Client: The target is an acylphosphatase from unclassified Candidatus Omnitrophota: MRCLHIYFSGRVQGVGFRYTSRYLASKYNLSGWVKNLPDGRVELLIQGEEKVIEDFLRDLNEEFKGYIMDTQIENVSIDKSLNGFYIKF

The starting nanobody, numbered sequentially along its chain, is: QVQLVESGGGLVQAGGSLRLSCAASGRTSEIRYTAWFRQAPGKEREFVAAVSSDGDTYYADSVKGRFTISRDNAKNTVFLQMNSLKPEDTAVYYCAAAKLILRSSTPSNYEYWGQGTQVTVSS

Folding the sequences together gives this model.
Amino acid sequence: MRCLHIYFSGRVQGVGFRYTSRYLASKYNLSGWVKNLPDGRVELLIQGEEKVIEDFLRDLNEEFKGYIMDTQIENVSIDKSLNGFYIKF
Amino acid sequence: QVQLVESGGGLVQAGGSLRLSCAASGRTSEIRYTAWFRQAPGKEREFVAAVSSDGDTYYADSVKGRFTISRDNAKNTVFLQMNSLKPEDTAVYYCAAAKLILRSSTPSNYEYWGQGTQVTVSS
Repeated sequence: MRCLHIYFSGRVQGVGFRYTSRYLASKYNLSGWVKNLPDGRVELLIQGEEKVIEDFLRDLNEEFKGYIMDTQIENVSIDKSLNGFYIKF
Repeated sequence: QVQLVESGGGLVQAGGSLRLSCAASGRTSEIRYTAWFRQAPGKEREFVAAVSSDGDTYYADSVKGRFTISRDNAKNTVFLQMNSLKPEDTAVYYCAAAKLILRSSTPSNYEYWGQGTQVTVSS
């Protein structure tokens, strides 16, 4: 069980990134949220089993190949209060 | 465990070229990205270029068009061809490797580091 906090840079807003993230997180039964930031980045919190998070990230990266220009990834503490995956506004 | 060894650094005149090599050994099969970072005296490590195990490449804006990163999978070696060198390219160049699935220019996202090789560009 891991929790990753990820910032995505590039052409990541206005391209369906948040909705695709929710679809994939639901498909893999992962918890967390995704949010557009005012500076043009997307912020993602994703929690679940490490292998399942890797499958999620691989699919997300494939969908937006060429759009994601950079990422910053941090491991953070497990948050047991997370339930499901949602888009934050 | 992964070990990274850089070579090819040295002294070169402005406008010249150098080719850096990074040889990887150990448990290399899980490495997704290999990157070059550089550090000038008194500055933080700065991203230069990276290549994925699938051949995806990306560059810092400051080197784009002048530097080319490539890999030889058969020899577990990554190269940095540096052309049109400028005095501001003077730094210790470090090879780094990560299991990351995603692109990153952030040093803390790389788990393995070489000892570094000095590049000095004289005017």

Consultant: Every structure and outcome discussed here is a computational prediction, not a measurement.

Client: The first candidate is N109→D, in the binder's CDR3. N109 rests against the target's I73 and hydrogen bonds to its backbone. What happens?

Consultant: It comes out far behind in the prediction, with no reliable placement on the target. Aspartate keeps the shape but adds a charge and cannot donate a hydrogen bond, which may be what that backbone needs.

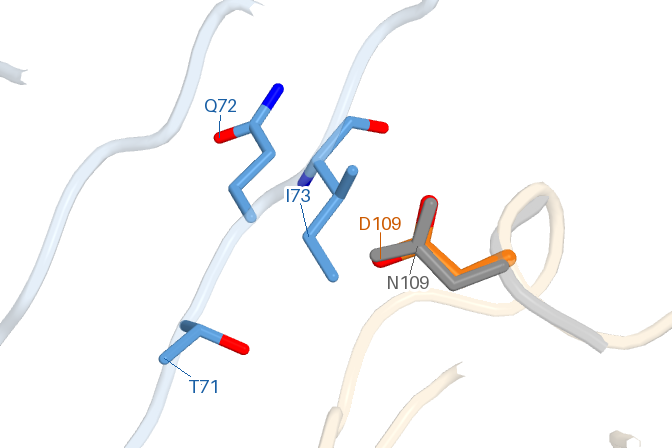
N109→D laid onto the parent's pose near target T71, Q72 and I73, with the old side chain gray, the new one orange and target residues blue. Dashes in these pictures mark polar contacts in a single prediction; some don't hold up in repeat predictions, and the text doesn't count them.

Client: What about S105→T/T106→F, also in CDR3? S105 hydrogen bonds to target D70, while T106 only grazes target T71 and Q72.

Consultant: This pair comes out ahead and becomes the parent sequence. T105 keeps the hydrogen bonds and also nestles against D70, and F106 lies across D70, T71 and Q72. Fuller coverage of this target strand probably helps, though the credit cannot be divided between the changes.

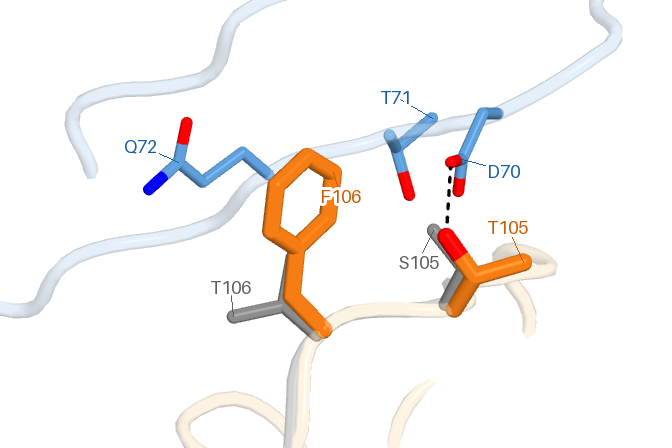
S105→T/T106→F beside target D70, T71 and Q72.

Client: Suppose that ring over target D70, T71 and Q72 is replaced, with F106→N?

Consultant: The prediction puts it behind the parent. N106 touches Q72 and hydrogen bonds to it, but leaves D70 and T71. The new bond apparently does not make up for the ring's broad contact.

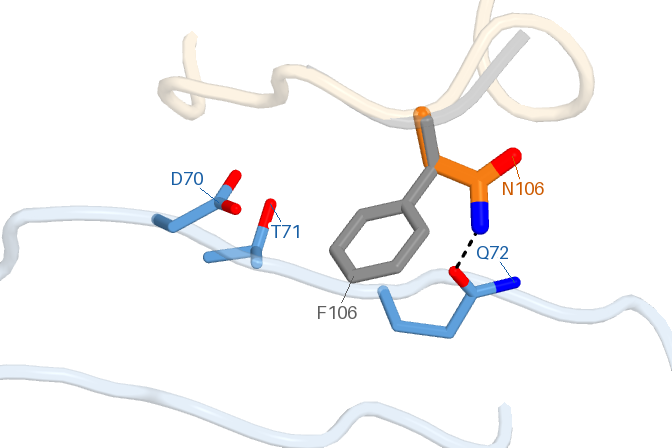
F106→N with target D70, T71 and Q72.

Client: And F106→P, replacing the same ring on that strand?

Consultant: That falls far behind, and no dependable binding arrangement emerges. Proline lacks the ring's reach and restricts the backbone, so it may both uncover the strand and distort the loop.

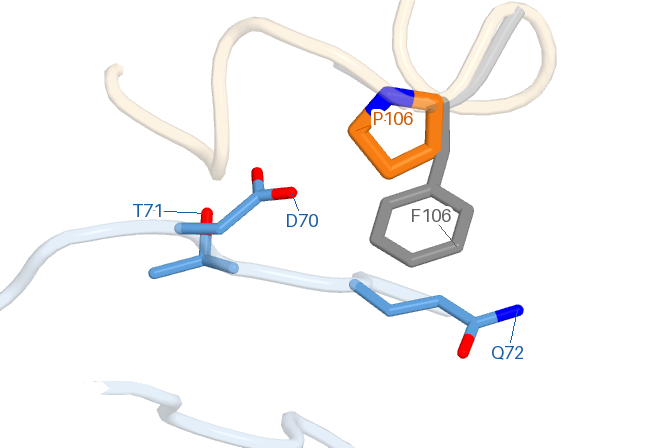
F106→P overlaid on the parent's pose, with target D70, T71 and Q72.

Client: How does N109→V fare? In this parent, N109 touches target Q72 and I73 and bonds to the I73 backbone.

Consultant: It comes out behind. Valine still meets I73, but the hydrogen bond and the Q72 contact go, and binder L102 loses target I6 and F8. New contacts elsewhere, including a salt bridge from binder D54 to target K65, seem not to compensate.

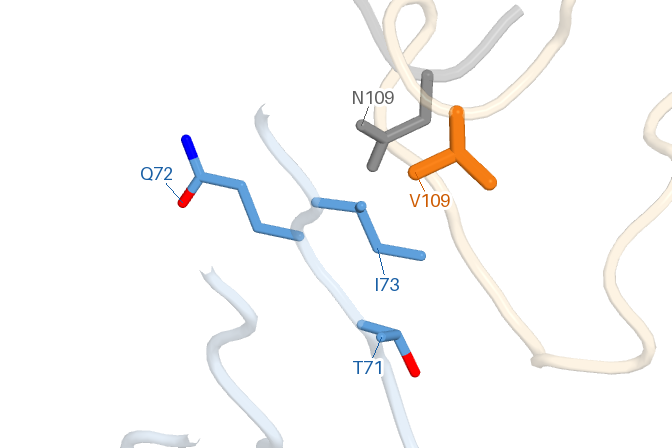
N109→V near target T71, Q72 and I73.

Client: What does F106→G do, removing the side chain that covers target D70 through Q72?

Consultant: It lands far behind in the prediction, without a trustworthy pose. Glycine offers almost no surface to the strand, and its flexibility probably loosens the loop too.

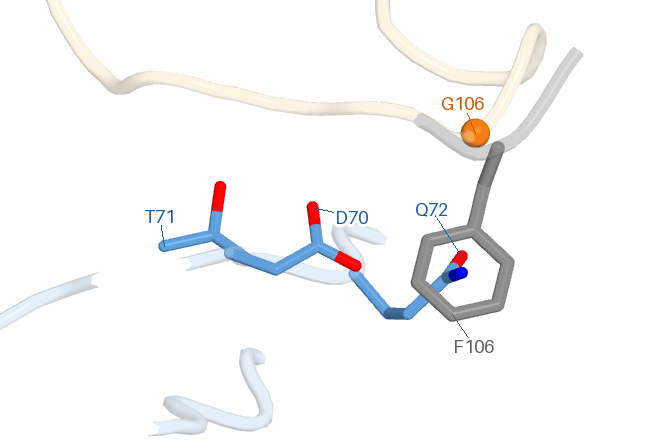
F106→G with target D70, T71 and Q72.

Client: Next is R103→I in CDR3. R103 leans on target M69, and its backbone hydrogen bonds with target T71.

Consultant: This one comes out ahead and is carried forward. The T71 bonds persist while the M69 contact drops out, so no added contact explains the gain. Isoleucine favors an extended backbone, which might steady the pairing with the target's strand.

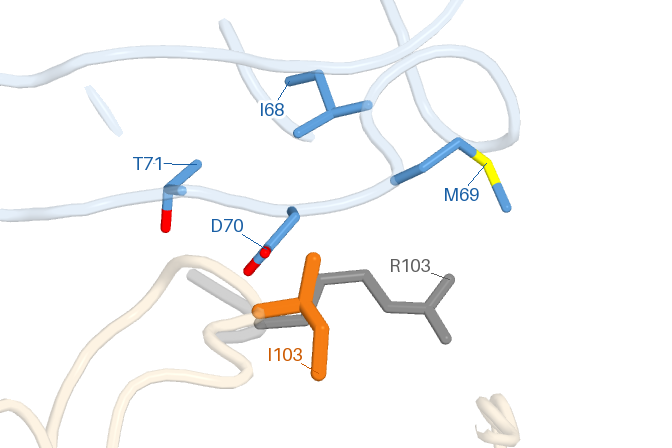
R103→I alongside target I68, M69, D70 and T71.

Client: And L100→V, where the CDR3 leucine touches target I73?

Consultant: The prediction has it about level, so the parent keeps leucine. Valine still reaches I73. Binder R32 gains a salt bridge to target E54, while binder I101 trades contacts with target E54 and L57 for a backbone hydrogen bond to target N61. Either hydrophobic side chain seems adequate.

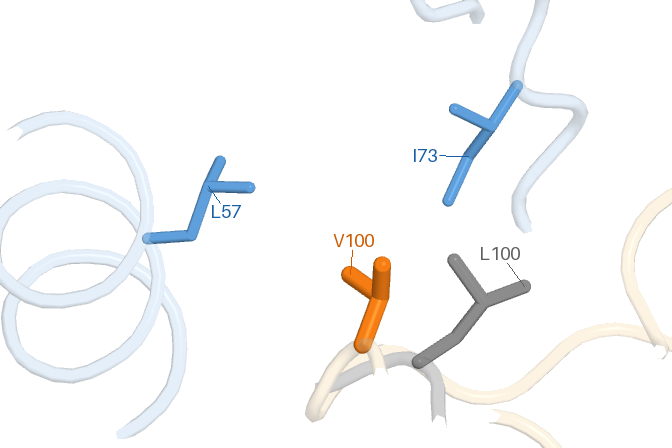
L100→V near target L57 and I73.

Client: What about T105→I? The threonine sits against target D70, hydrogen bonding through both backbone and side chain.

Consultant: It drops far behind, and its position on the target is uncertain. Isoleucine is branched like threonine but has no hydroxyl, so it probably leaves D70's carboxylate facing a greasy group.

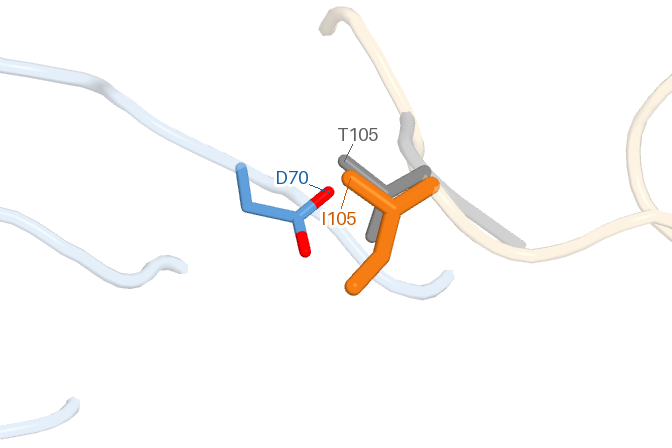
T105→I superimposed on the parent's pose beside target D70.

Client: Consider D54→Y/T105→R. Binder D54, in CDR2, only brushes target K65, and T105 holds target D70 as before.

Consultant: Together they come out behind. Y54 finds no lasting contact. R105 still touches D70, keeps the backbone bond and adds a bond to target M69's backbone, but the side-chain bond to D70 is gone. Losing the hydroxyl could be the cost, though either change may be responsible.

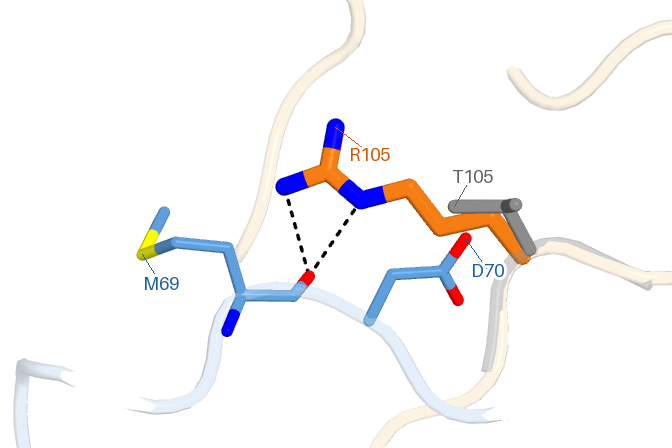
T105→R with target M69 and D70.

Client: How about N109→Y, in place of the asparagine bonded to target I73's backbone?

Consultant: Far behind is where the prediction puts it. Tyrosine touches I73 without that bond, and binder L100 and I101 lose target I73 and E54, respectively. The bulky ring may displace the loop.

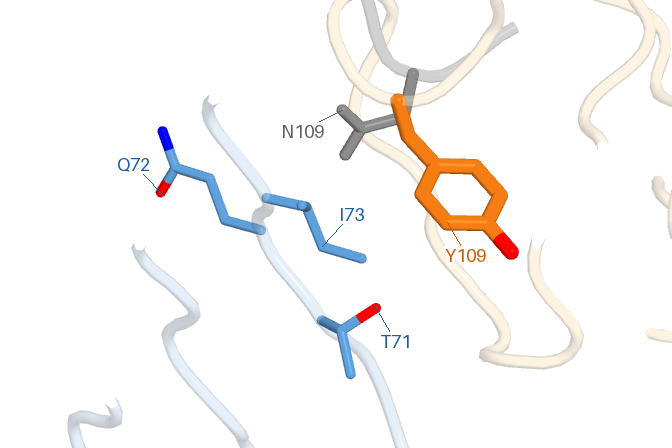
N109→Y near target T71, Q72 and I73.

Client: Then A98→K, at a CDR3 position with no persistent target contact?

Consultant: It comes out ahead, and the parent sequence now includes K98. The lysine itself only skims target I73. Binder L100 gains target L57, while binder I101 gives up target E54 and L57 and makes a backbone hydrogen bond to target N61. The benefit may be indirect, but a similar I101 shift brings no gain with L100→V, so the contacts leave it unexplained.

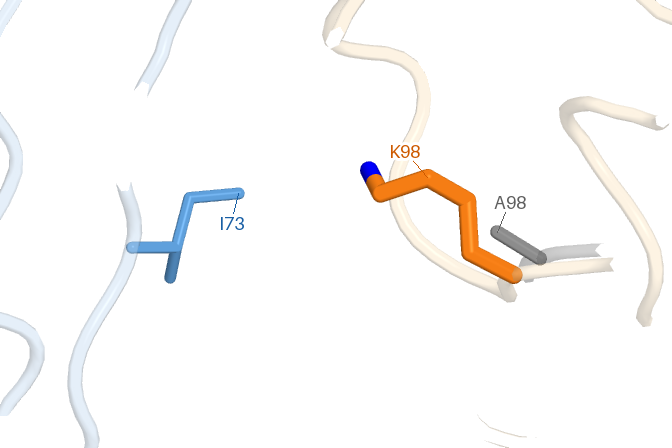
A98→K near target I73.

Client: What of I103→E? In this parent, I103 lies against target I68 and M69, with its backbone bonded to target T71.

Consultant: That candidate finishes far behind. The T71 bonds survive, but the I68 and M69 contacts vanish and binder L102 loses target I6, although binder K99 gains a salt bridge to target E50. A carboxylate probably suits this hydrophobic patch poorly, especially near the target's acidic D70.

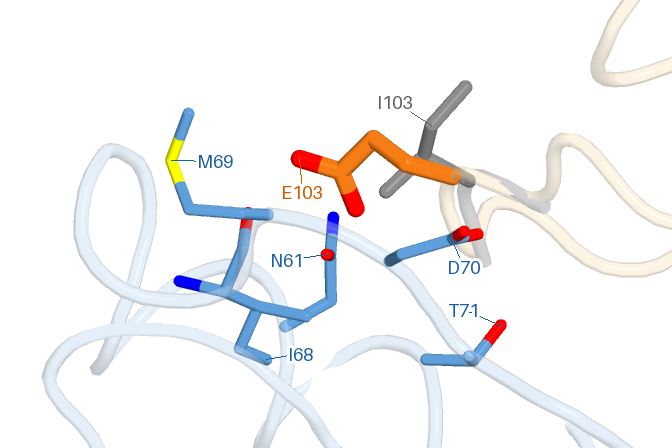
I103→E with target N61, I68, M69, D70 and T71.

Client: And R32→Q in CDR1? Binder R32 sits close to target R58, which is also positive.

Consultant: It comes out roughly even, and R32 stays. Glutamine removes the pairing of like charges but makes no steady contact, suggesting that the repulsion costs little.

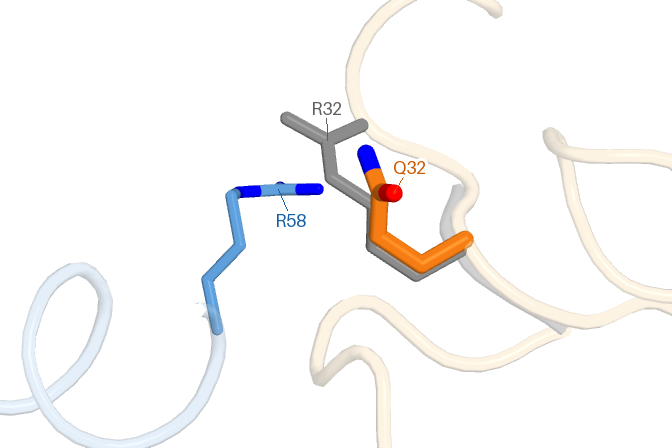
R32→Q near target R58.

Client: What about I103→R/F106→S? I103 touches target I68 and M69 and bonds to T71, while F106 covers target D70 through Q72.

Consultant: The combination is far behind in the prediction. R103 keeps M69 and the T71 bonds but not I68, and S106 offers only a hydrogen bond to Q72. Binder D56 also loses its salt bridge and contact with target K65. Reduced hydrophobic coverage at both positions is a plausible cause, though their shares are unknown.

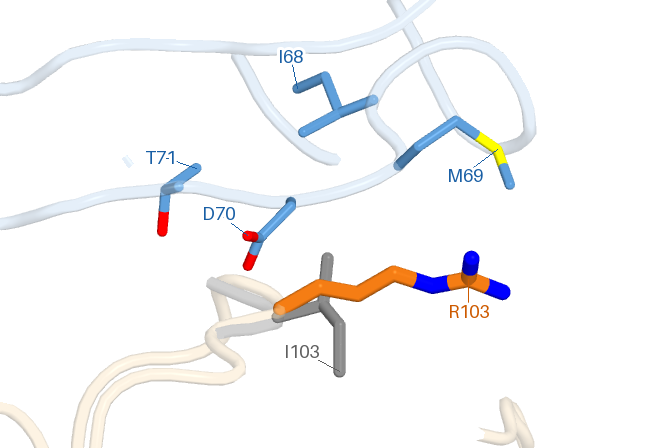
I103→R beside target I68, M69, D70 and T71.

Client: How does N109→W do, replacing the asparagine that touches target I73 and bonds to its backbone?

Consultant: It comes out far behind. Tryptophan reaches target L4, I73 and N75 but lacks the backbone bond. Binder D56 also stops resting against target K65, and binder I101 loses its bond to target N61. Extra surface here apparently cannot replace a well-placed amide.

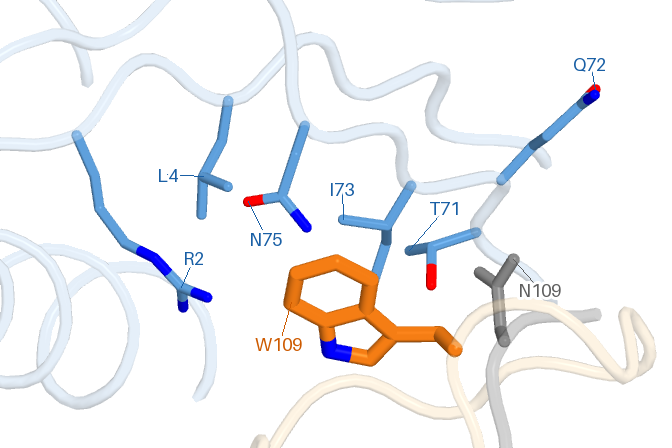
N109→W among target R2, L4, T71, Q72, I73 and N75.

Client: Which design is best overall?

Consultant: The one carrying A98→K/R103→I/S105→T/T106→F. It comes out far ahead of the start in the prediction, with a confidently modelled interface: QVQLVESGGGLVQAGGSLRLSCAASGRTSEIRYTAWFRQAPGKEREFVAAVSSDGDTYYADSVKGRFTISRDNAKNTVFLQMNSLKPEDTAVYYCAAKKLILISTFPSNYEYWGQGTQVTVSS

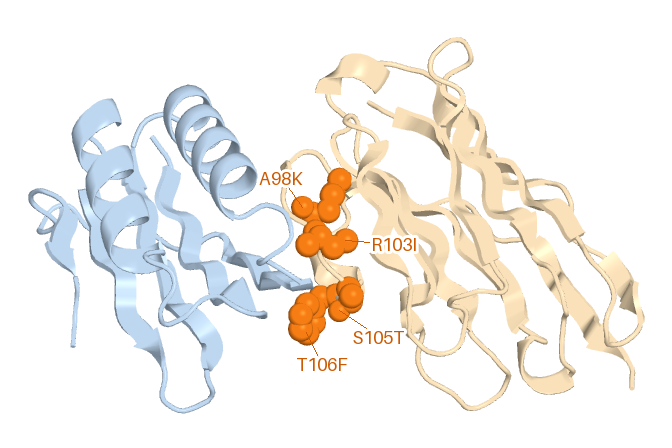
The final complex, with the target pale blue, the binder pale orange and side chains that differ from the start as orange spheres.

Client: So what does this target want from a binder?

Consultant: The predictions favor a CDR3 that pairs with the target's strand around T71 and fills the hydrophobic surface beside it. Binder L102 is central, touching target I6, F8, L57, N61, T71 and I73. Binder L100 and I101 extend the contact along the target's helix, binder S104 bonds to the T71 backbone, and binder D56 forms a salt bridge with target K65. Of these, only 100 is varied, and it tolerates valine.

On the binder, the favored side chains are hydrophobic isoleucine at 103, a small hydroxyl-bearing residue at 105 for target D70, a broad aromatic ring at 106, and asparagine at 109 for the backbone of target I73. Lysine at 98 is favored for unclear reasons, while 32 accepts arginine or glutamine. The predictions argue against charged residues at 103, isoleucine at 105, small residues or proline at 106, and acidic, hydrophobic or bulky replacements at 109.